Biochemist: The target is a bacterial glutathione S-transferase: MSKIYHIIKAQDWKEAQKVGTYAPESLKNEGFIHFSKADQILGVANSFYKNQNDLLILRVDPDKLKAELKIEPPLEAPMSGVLFPHLYGELNLDAVEGSVNFTMNEDGLFELPADLIG

The starting binder is a nanobody: EVQLVESGGGLVQPGRSLTLSCAASGFSVSTYAMGWYRQAPGKQRELVAAIWFLSINYADSVKGRFTISRDNAKNSIYLQMNSLRPEDTALYYCAAYDFGTKEWYWGQGTQVTVSS

This is the structural model for those sequences.
């Protein structure tokens, strides 16, 4: 199955590695962790992460996830024609294959890192 | 002010093709989730095709026959409709959704009628 991706603050990733699992606020508030397919990363970044710094993209192997993964519409826009991966539980860190820095260019736009998608 | 203006609808025979156009103003088509939706009499509005950055999705009923595309220079999206069938008869709408503000924008629609 194709890899899925998660944009995270570097500080939060560091804390998750200390704790041994990742359970962001969305898991409490919405019941799942938000993920992106490769072709969605820029849309998510430019829609939700503008003007944010110190971001990483986690690359995740969905076959190694312990919680249930659903490919479904966003709750706020079910008719948008966009389907996102939602993880209904904590992210087990052994499913994370790697992380890359994720930054805006000189014009304030996000660009996909060269080594993100292999 | 955001505006979406559809064109290209008409009456065509089954098996023929049409291209719908949607000209946008007040925002860039490259940044919103853009799509084509249709509503036949007595039916609910349904997604036909959507494009968001690099992501494209189609309704199962149109896969392989319809193609959505985007021209950033003309700030427009298109729907190429091939192998048209009578069940494709509907009012076709262009729509935009801004994930950041959670706002929808809709055009007025263009009629497509597929009949012998």

Where do they meet?

Structural biologist: Numbering each chain sequentially, without an antibody scheme, the site spans the target's helical stretch from D39 to F48, loop residues K37 and P74 to L83, and strand residue F84. The binder's CDR2 and CDR3 reach both helix and loop, while framework Y37 and L47 meet target M79 and G81. All structures here, and all verdicts on binding, are computed rather than measured.

Biochemist: What happens with S55R/Y97F/F99Y?

Structural biologist: In CDR2, S55 grazes target D39 and Q40. In CDR3, Y97 touches target A77, and F99 sits against F48, P74, V82 and F84. The mutant ranks lower than the start, which remains our reference, the best design so far. No reliable pose emerges, so contacts cannot explain the loss.

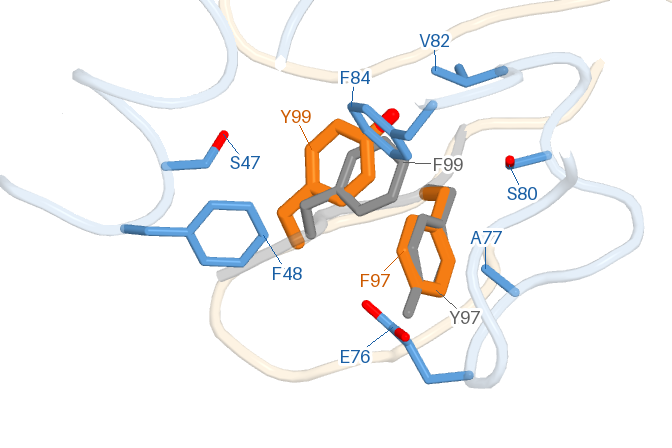
F99Y and Y97F laid onto the reference pose near target F48, A77 and F84, with old side chains gray, new ones orange and target residues blue. Throughout, dashed lines are the polar contacts of just the one model drawn; some don't hold up in repeat predictions, and the text doesn't count them.

Biochemist: And W52M/F53N/Y97T?

Structural biologist: In CDR2, W52 spans target G43, V44, V82 and F84, and F53 covers L42 and G43; binder Y97 meets target A77. This mutant is predicted to bind more weakly, and its placement is uncertain. Removing the rings probably costs nonpolar contact.

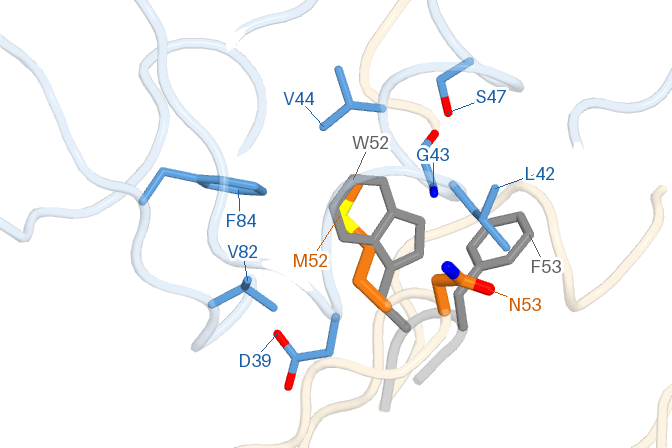
W52M and F53N beside target L42, G43, V44 and V82.

Biochemist: What about I56E/W104F?

Structural biologist: I56 in CDR2 has no stable partner, while W104 in CDR3 lies against target M79 and S80. The ranking hardly moves, so the reference stays. Binder E56 skims target D39, F104 keeps the tryptophan's partners, and Y97 gains target S80. A smaller ring apparently suffices at 104.

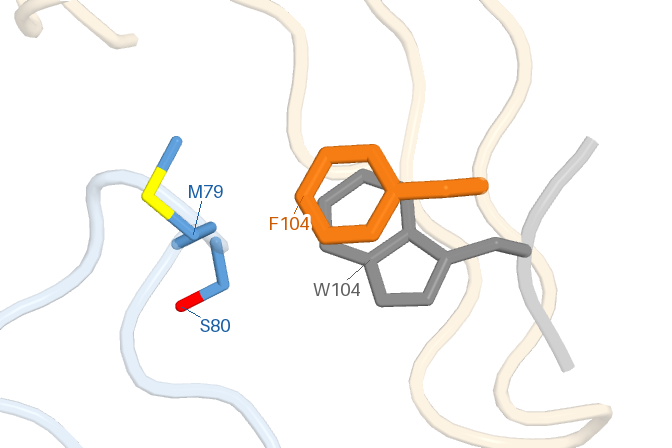
W104F beside target M79 and S80.

Biochemist: And L54G in CDR2?

Structural biologist: The leucine rests against target D39. The modelled interface improves, making this the reference. Glycine scarcely reaches D39, but binder W52 adds target Q40. Removing a greasy side chain beside a carboxylate may help, or glycine may let the loop settle.

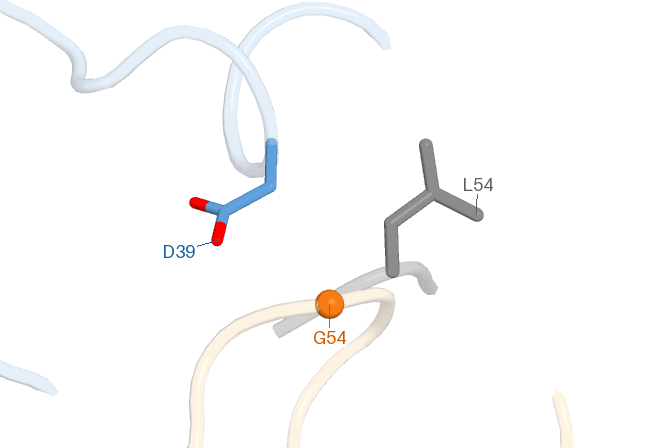
L54G beside target D39.

Biochemist: How does W52N/G54Y/W104S fare?

Structural biologist: W52 bridges the target's helix and V82/F84 patch, G54 brushes target D39, and W104 covers target M79 and S80. The mutant comes out far behind in the prediction, without a dependable pose. Small polar side chains probably cannot replace the tryptophans' surface, though tyrosine could also crowd the loop.

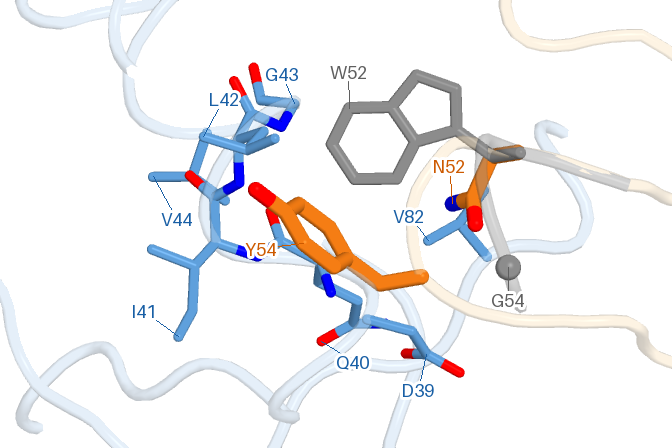
W52N and G54Y laid onto the reference pose near target D39, G43 and V82.

Biochemist: And G54K/Y97M/W104D?

Structural biologist: These binder positions face target D39, A77 and M79/S80, respectively. Predicted binding is much weaker, and the pose is unresolved. Aspartate may be poorly suited to the target's nonpolar M79, but no substitution is isolated.

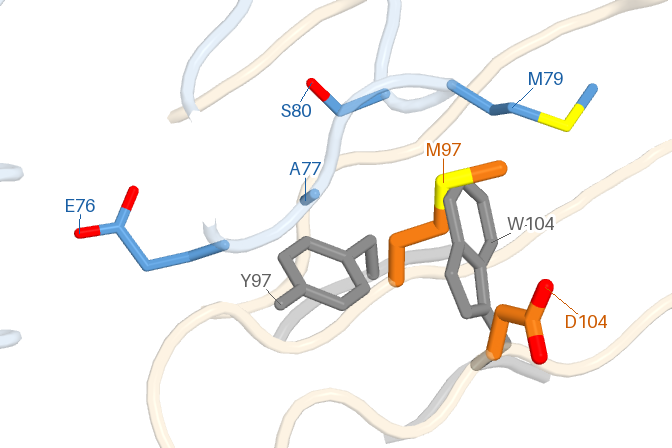
Y97M and W104D near target A77, M79 and S80.

Biochemist: What does W52T do alone?

Structural biologist: W52 touches target Q40, G43, V44, V82 and F84. The mutant ranks far lower and cannot be placed reliably. Threonine is presumably too short to span that surface, consistent with the losses in mutants carrying methionine or asparagine here.

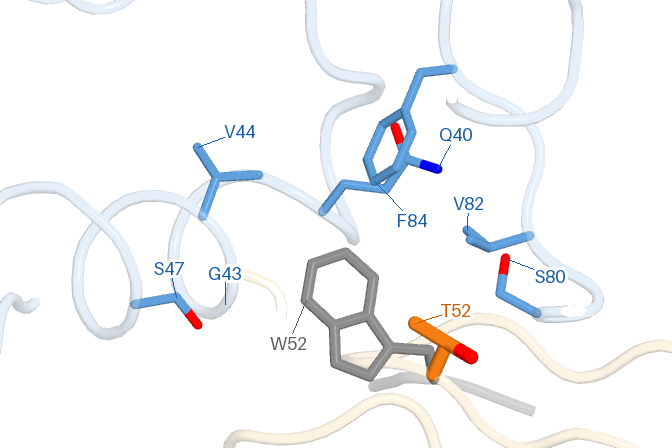
W52T among target Q40, G43, V44, V82 and F84.

Biochemist: How about F53Y/K102S/W104F?

Structural biologist: F53 covers target L42 and G43, K102 in CDR3 forms a salt bridge with target E76, and W104 meets target M79 and S80. This mutant is predicted to bind much more tightly and becomes the reference. Both new rings keep their predecessors' partners, the salt bridge disappears, and binder Y97 gains target S80. Those contacts don't explain so large a gain. W104F appeared earlier in a neutral mutant, which suggests a role for the other substitutions without separating them.

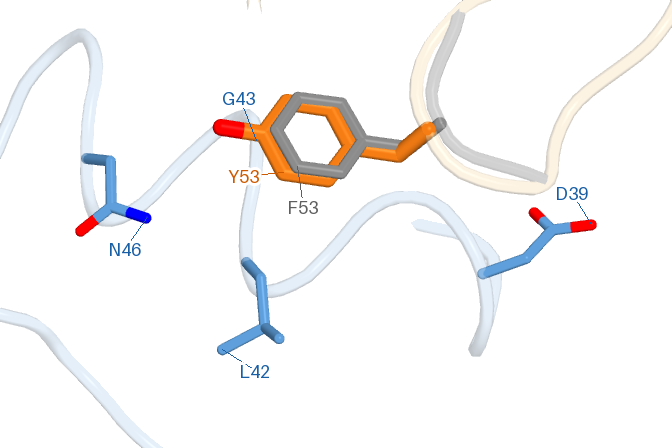
F53Y near target D39, L42, G43 and N46.

Biochemist: And Y53F/F99W?

Structural biologist: Y53 lies on target L42 and G43, while F99 nestles among target F48, P74, S80, V82 and F84. The modelled interface deteriorates sharply, leaving no trustworthy pose. Tryptophan may overfill that pocket, and losing the tyrosine hydroxyl may contribute.

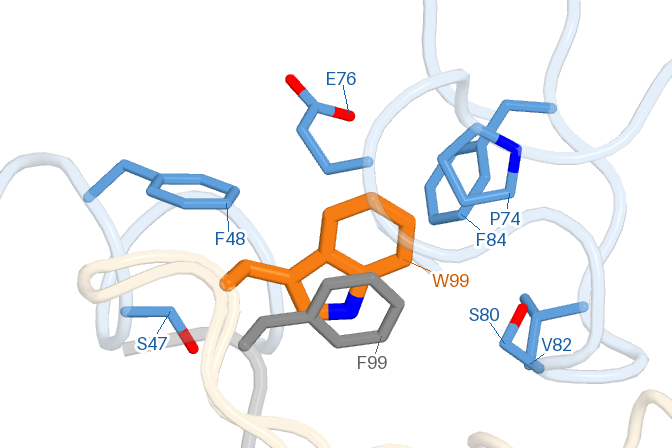
F99W among target F48, P74, V82 and F84.

Biochemist: What of Y53I/S55Y/F99L?

Structural biologist: Y53 and F99 have those same partners, and in this reference S55 hydrogen-bonds to target Q40. The mutant falls far behind in the prediction, with uncertain geometry. Aliphatic side chains may fit less well than flat rings, or tyrosine may be too bulky at 55.

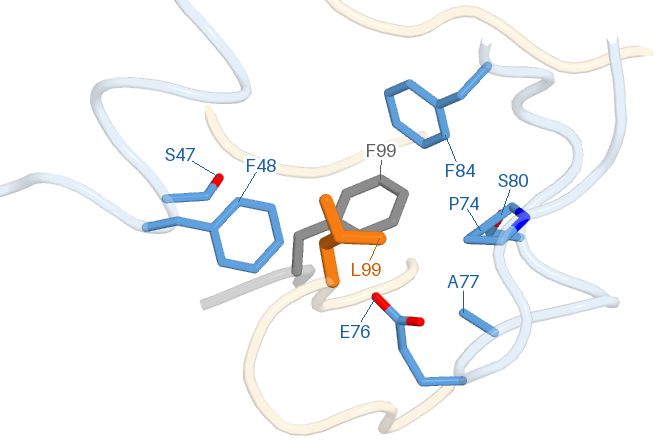
F99L laid onto the reference pose near target F48, P74 and F84.

Biochemist: And S55H by itself?

Structural biologist: Serine sits against target Q40, making that hydrogen bond. Histidine ranks far lower, and no convincing pose is found. The position may be cramped, which would also fit the arginine and tyrosine mutants.

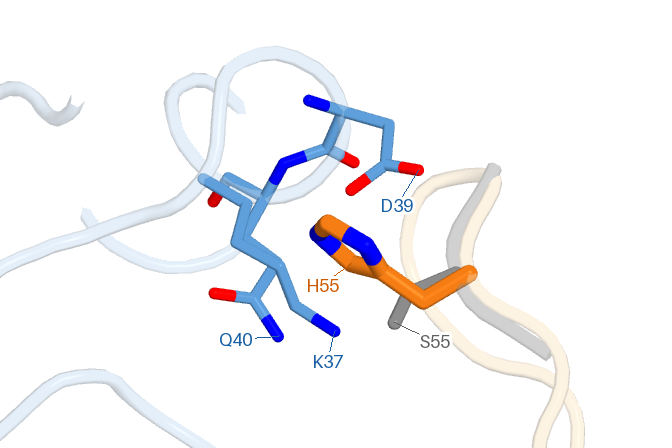
S55H laid onto the reference pose near target K37, D39 and Q40.

Biochemist: What happens with Y53E?

Structural biologist: The tyrosine covers target L42 and G43. With glutamate, the nanobody is predicted to bind far more weakly and has no settled placement. Glycine leaves a flat patch on the target helix that probably suits a ring, and nearby D39 may repel a carboxylate.

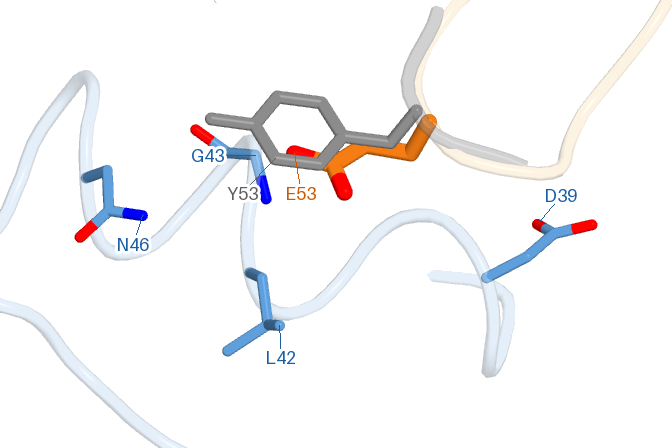
Y53E laid onto the reference pose near target D39, L42 and G43.

Biochemist: And A33V/S55D?

Structural biologist: A33 in CDR1 only just reaches target S80 and V82, while S55 bonds to target Q40. The mutant comes out ahead in the prediction and is the new reference. V33 presses against target V82. D55 keeps the Q40 hydrogen bond, touches target D39 and forms a salt bridge with target K37, although binder N57 loses contact with target L83. Better filling and a compact charge partner could each help; their shares are unknown.

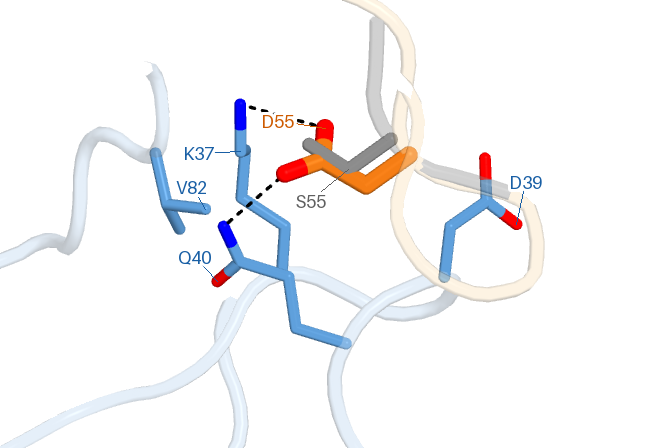
S55D beside target K37, D39 and Q40.

Biochemist: What about G100S in CDR3?

Structural biologist: The glycine makes no lasting target contact. Predicted binding is essentially unchanged, so the reference keeps it. Serine reaches target S47, but that contact apparently adds little.

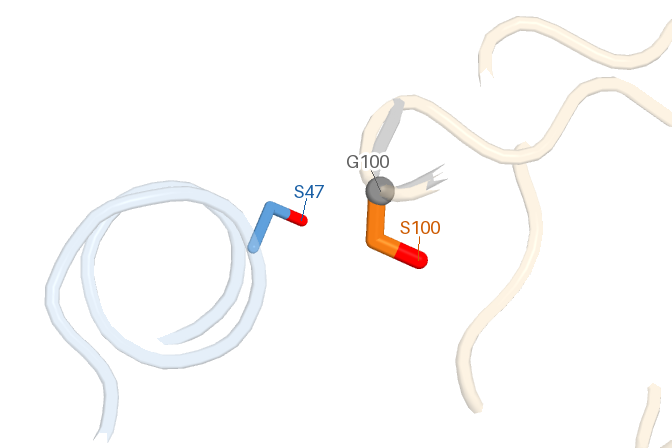
G100S beside target S47.

Biochemist: How does A50V/Y53F compare?

Structural biologist: A50 in CDR2 touches target G81, and Y53 covers target L42 and G43. The mutant ranks lower. Both positions keep their partners, so the contacts offer no explanation. Valine may crowd the target loop, or the hydroxyl may matter, as earlier exchanges between tyrosine and phenylalanine at 53 also suggest.

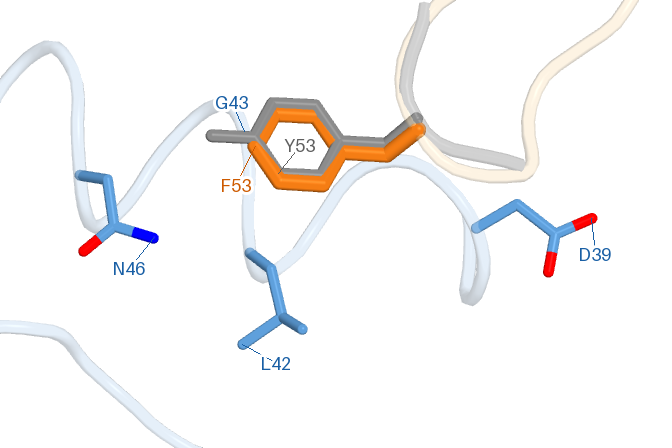
Y53F near target D39, L42, G43 and N46.

Biochemist: And N57L in CDR2?

Structural biologist: Asparagine hydrogen-bonds to the backbone of target G81. The modelled interface deteriorates greatly, with no credible pose. Leucine is similar in size but its side chain cannot make that bond, the likely cause.

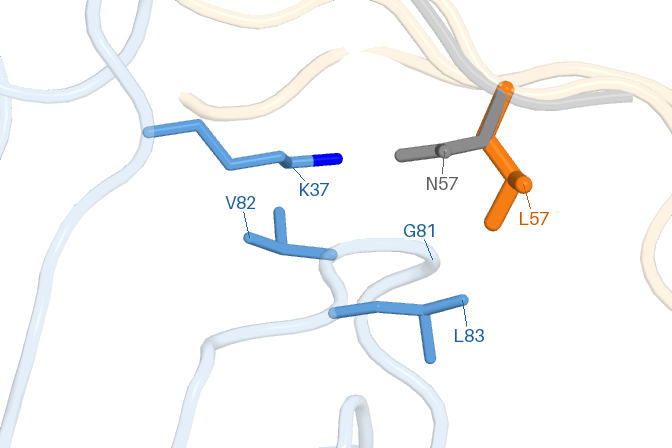
N57L laid onto the reference pose near target G81, V82 and L83.

Biochemist: Which design is best overall?

Structural biologist: The one carrying A33V/F53Y/L54G/S55D/K102S/W104F, which ranks far higher than the start and has a confidently predicted interface: EVQLVESGGGLVQPGRSLTLSCAASGFSVSTYVMGWYRQAPGKQRELVAAIWYGDINYADSVKGRFTISRDNAKNSIYLQMNSLRPEDTALYYCAAYDFGTSEFYWGQGTQVTVSS

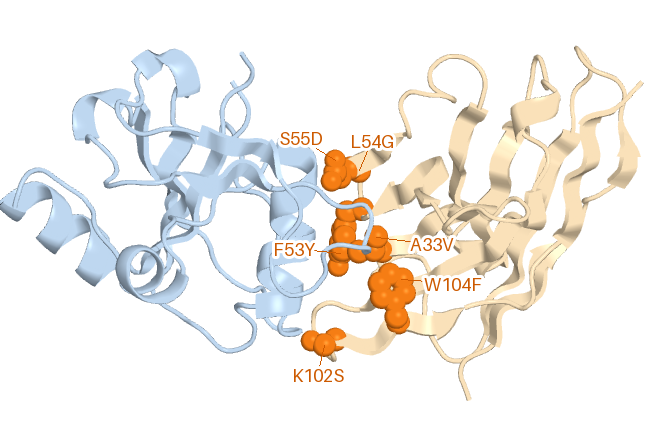
The final complex, with the target pale blue, the binder pale orange and side chains that differ from the start as orange spheres.

Biochemist: So what does this target want from a binder?

Structural biologist: The predictions favor an aromatic core: W52 across target G43, V44, V82 and F84, Y53 on target L42 and G43, and F99 against target F48, P74, V82 and F84. Binder Y97 and F104 cover the target loop around A77, M79 and S80, with binder V33 against V82.

They also favor precise polar partners, with binder Y37 and N57 bonding to that loop's backbone and a short residue at 55, such as aspartate, meeting target Q40 and K37. At binder position 54, glycine is preferred to leucine.

Single substitutions argue against a small residue at 52, negative charge at 53, a ring at 55 and losing the hydrogen bond at 57. Resizing F99 or making 104 small and polar also looks unfavorable, though that evidence comes only from combined substitutions.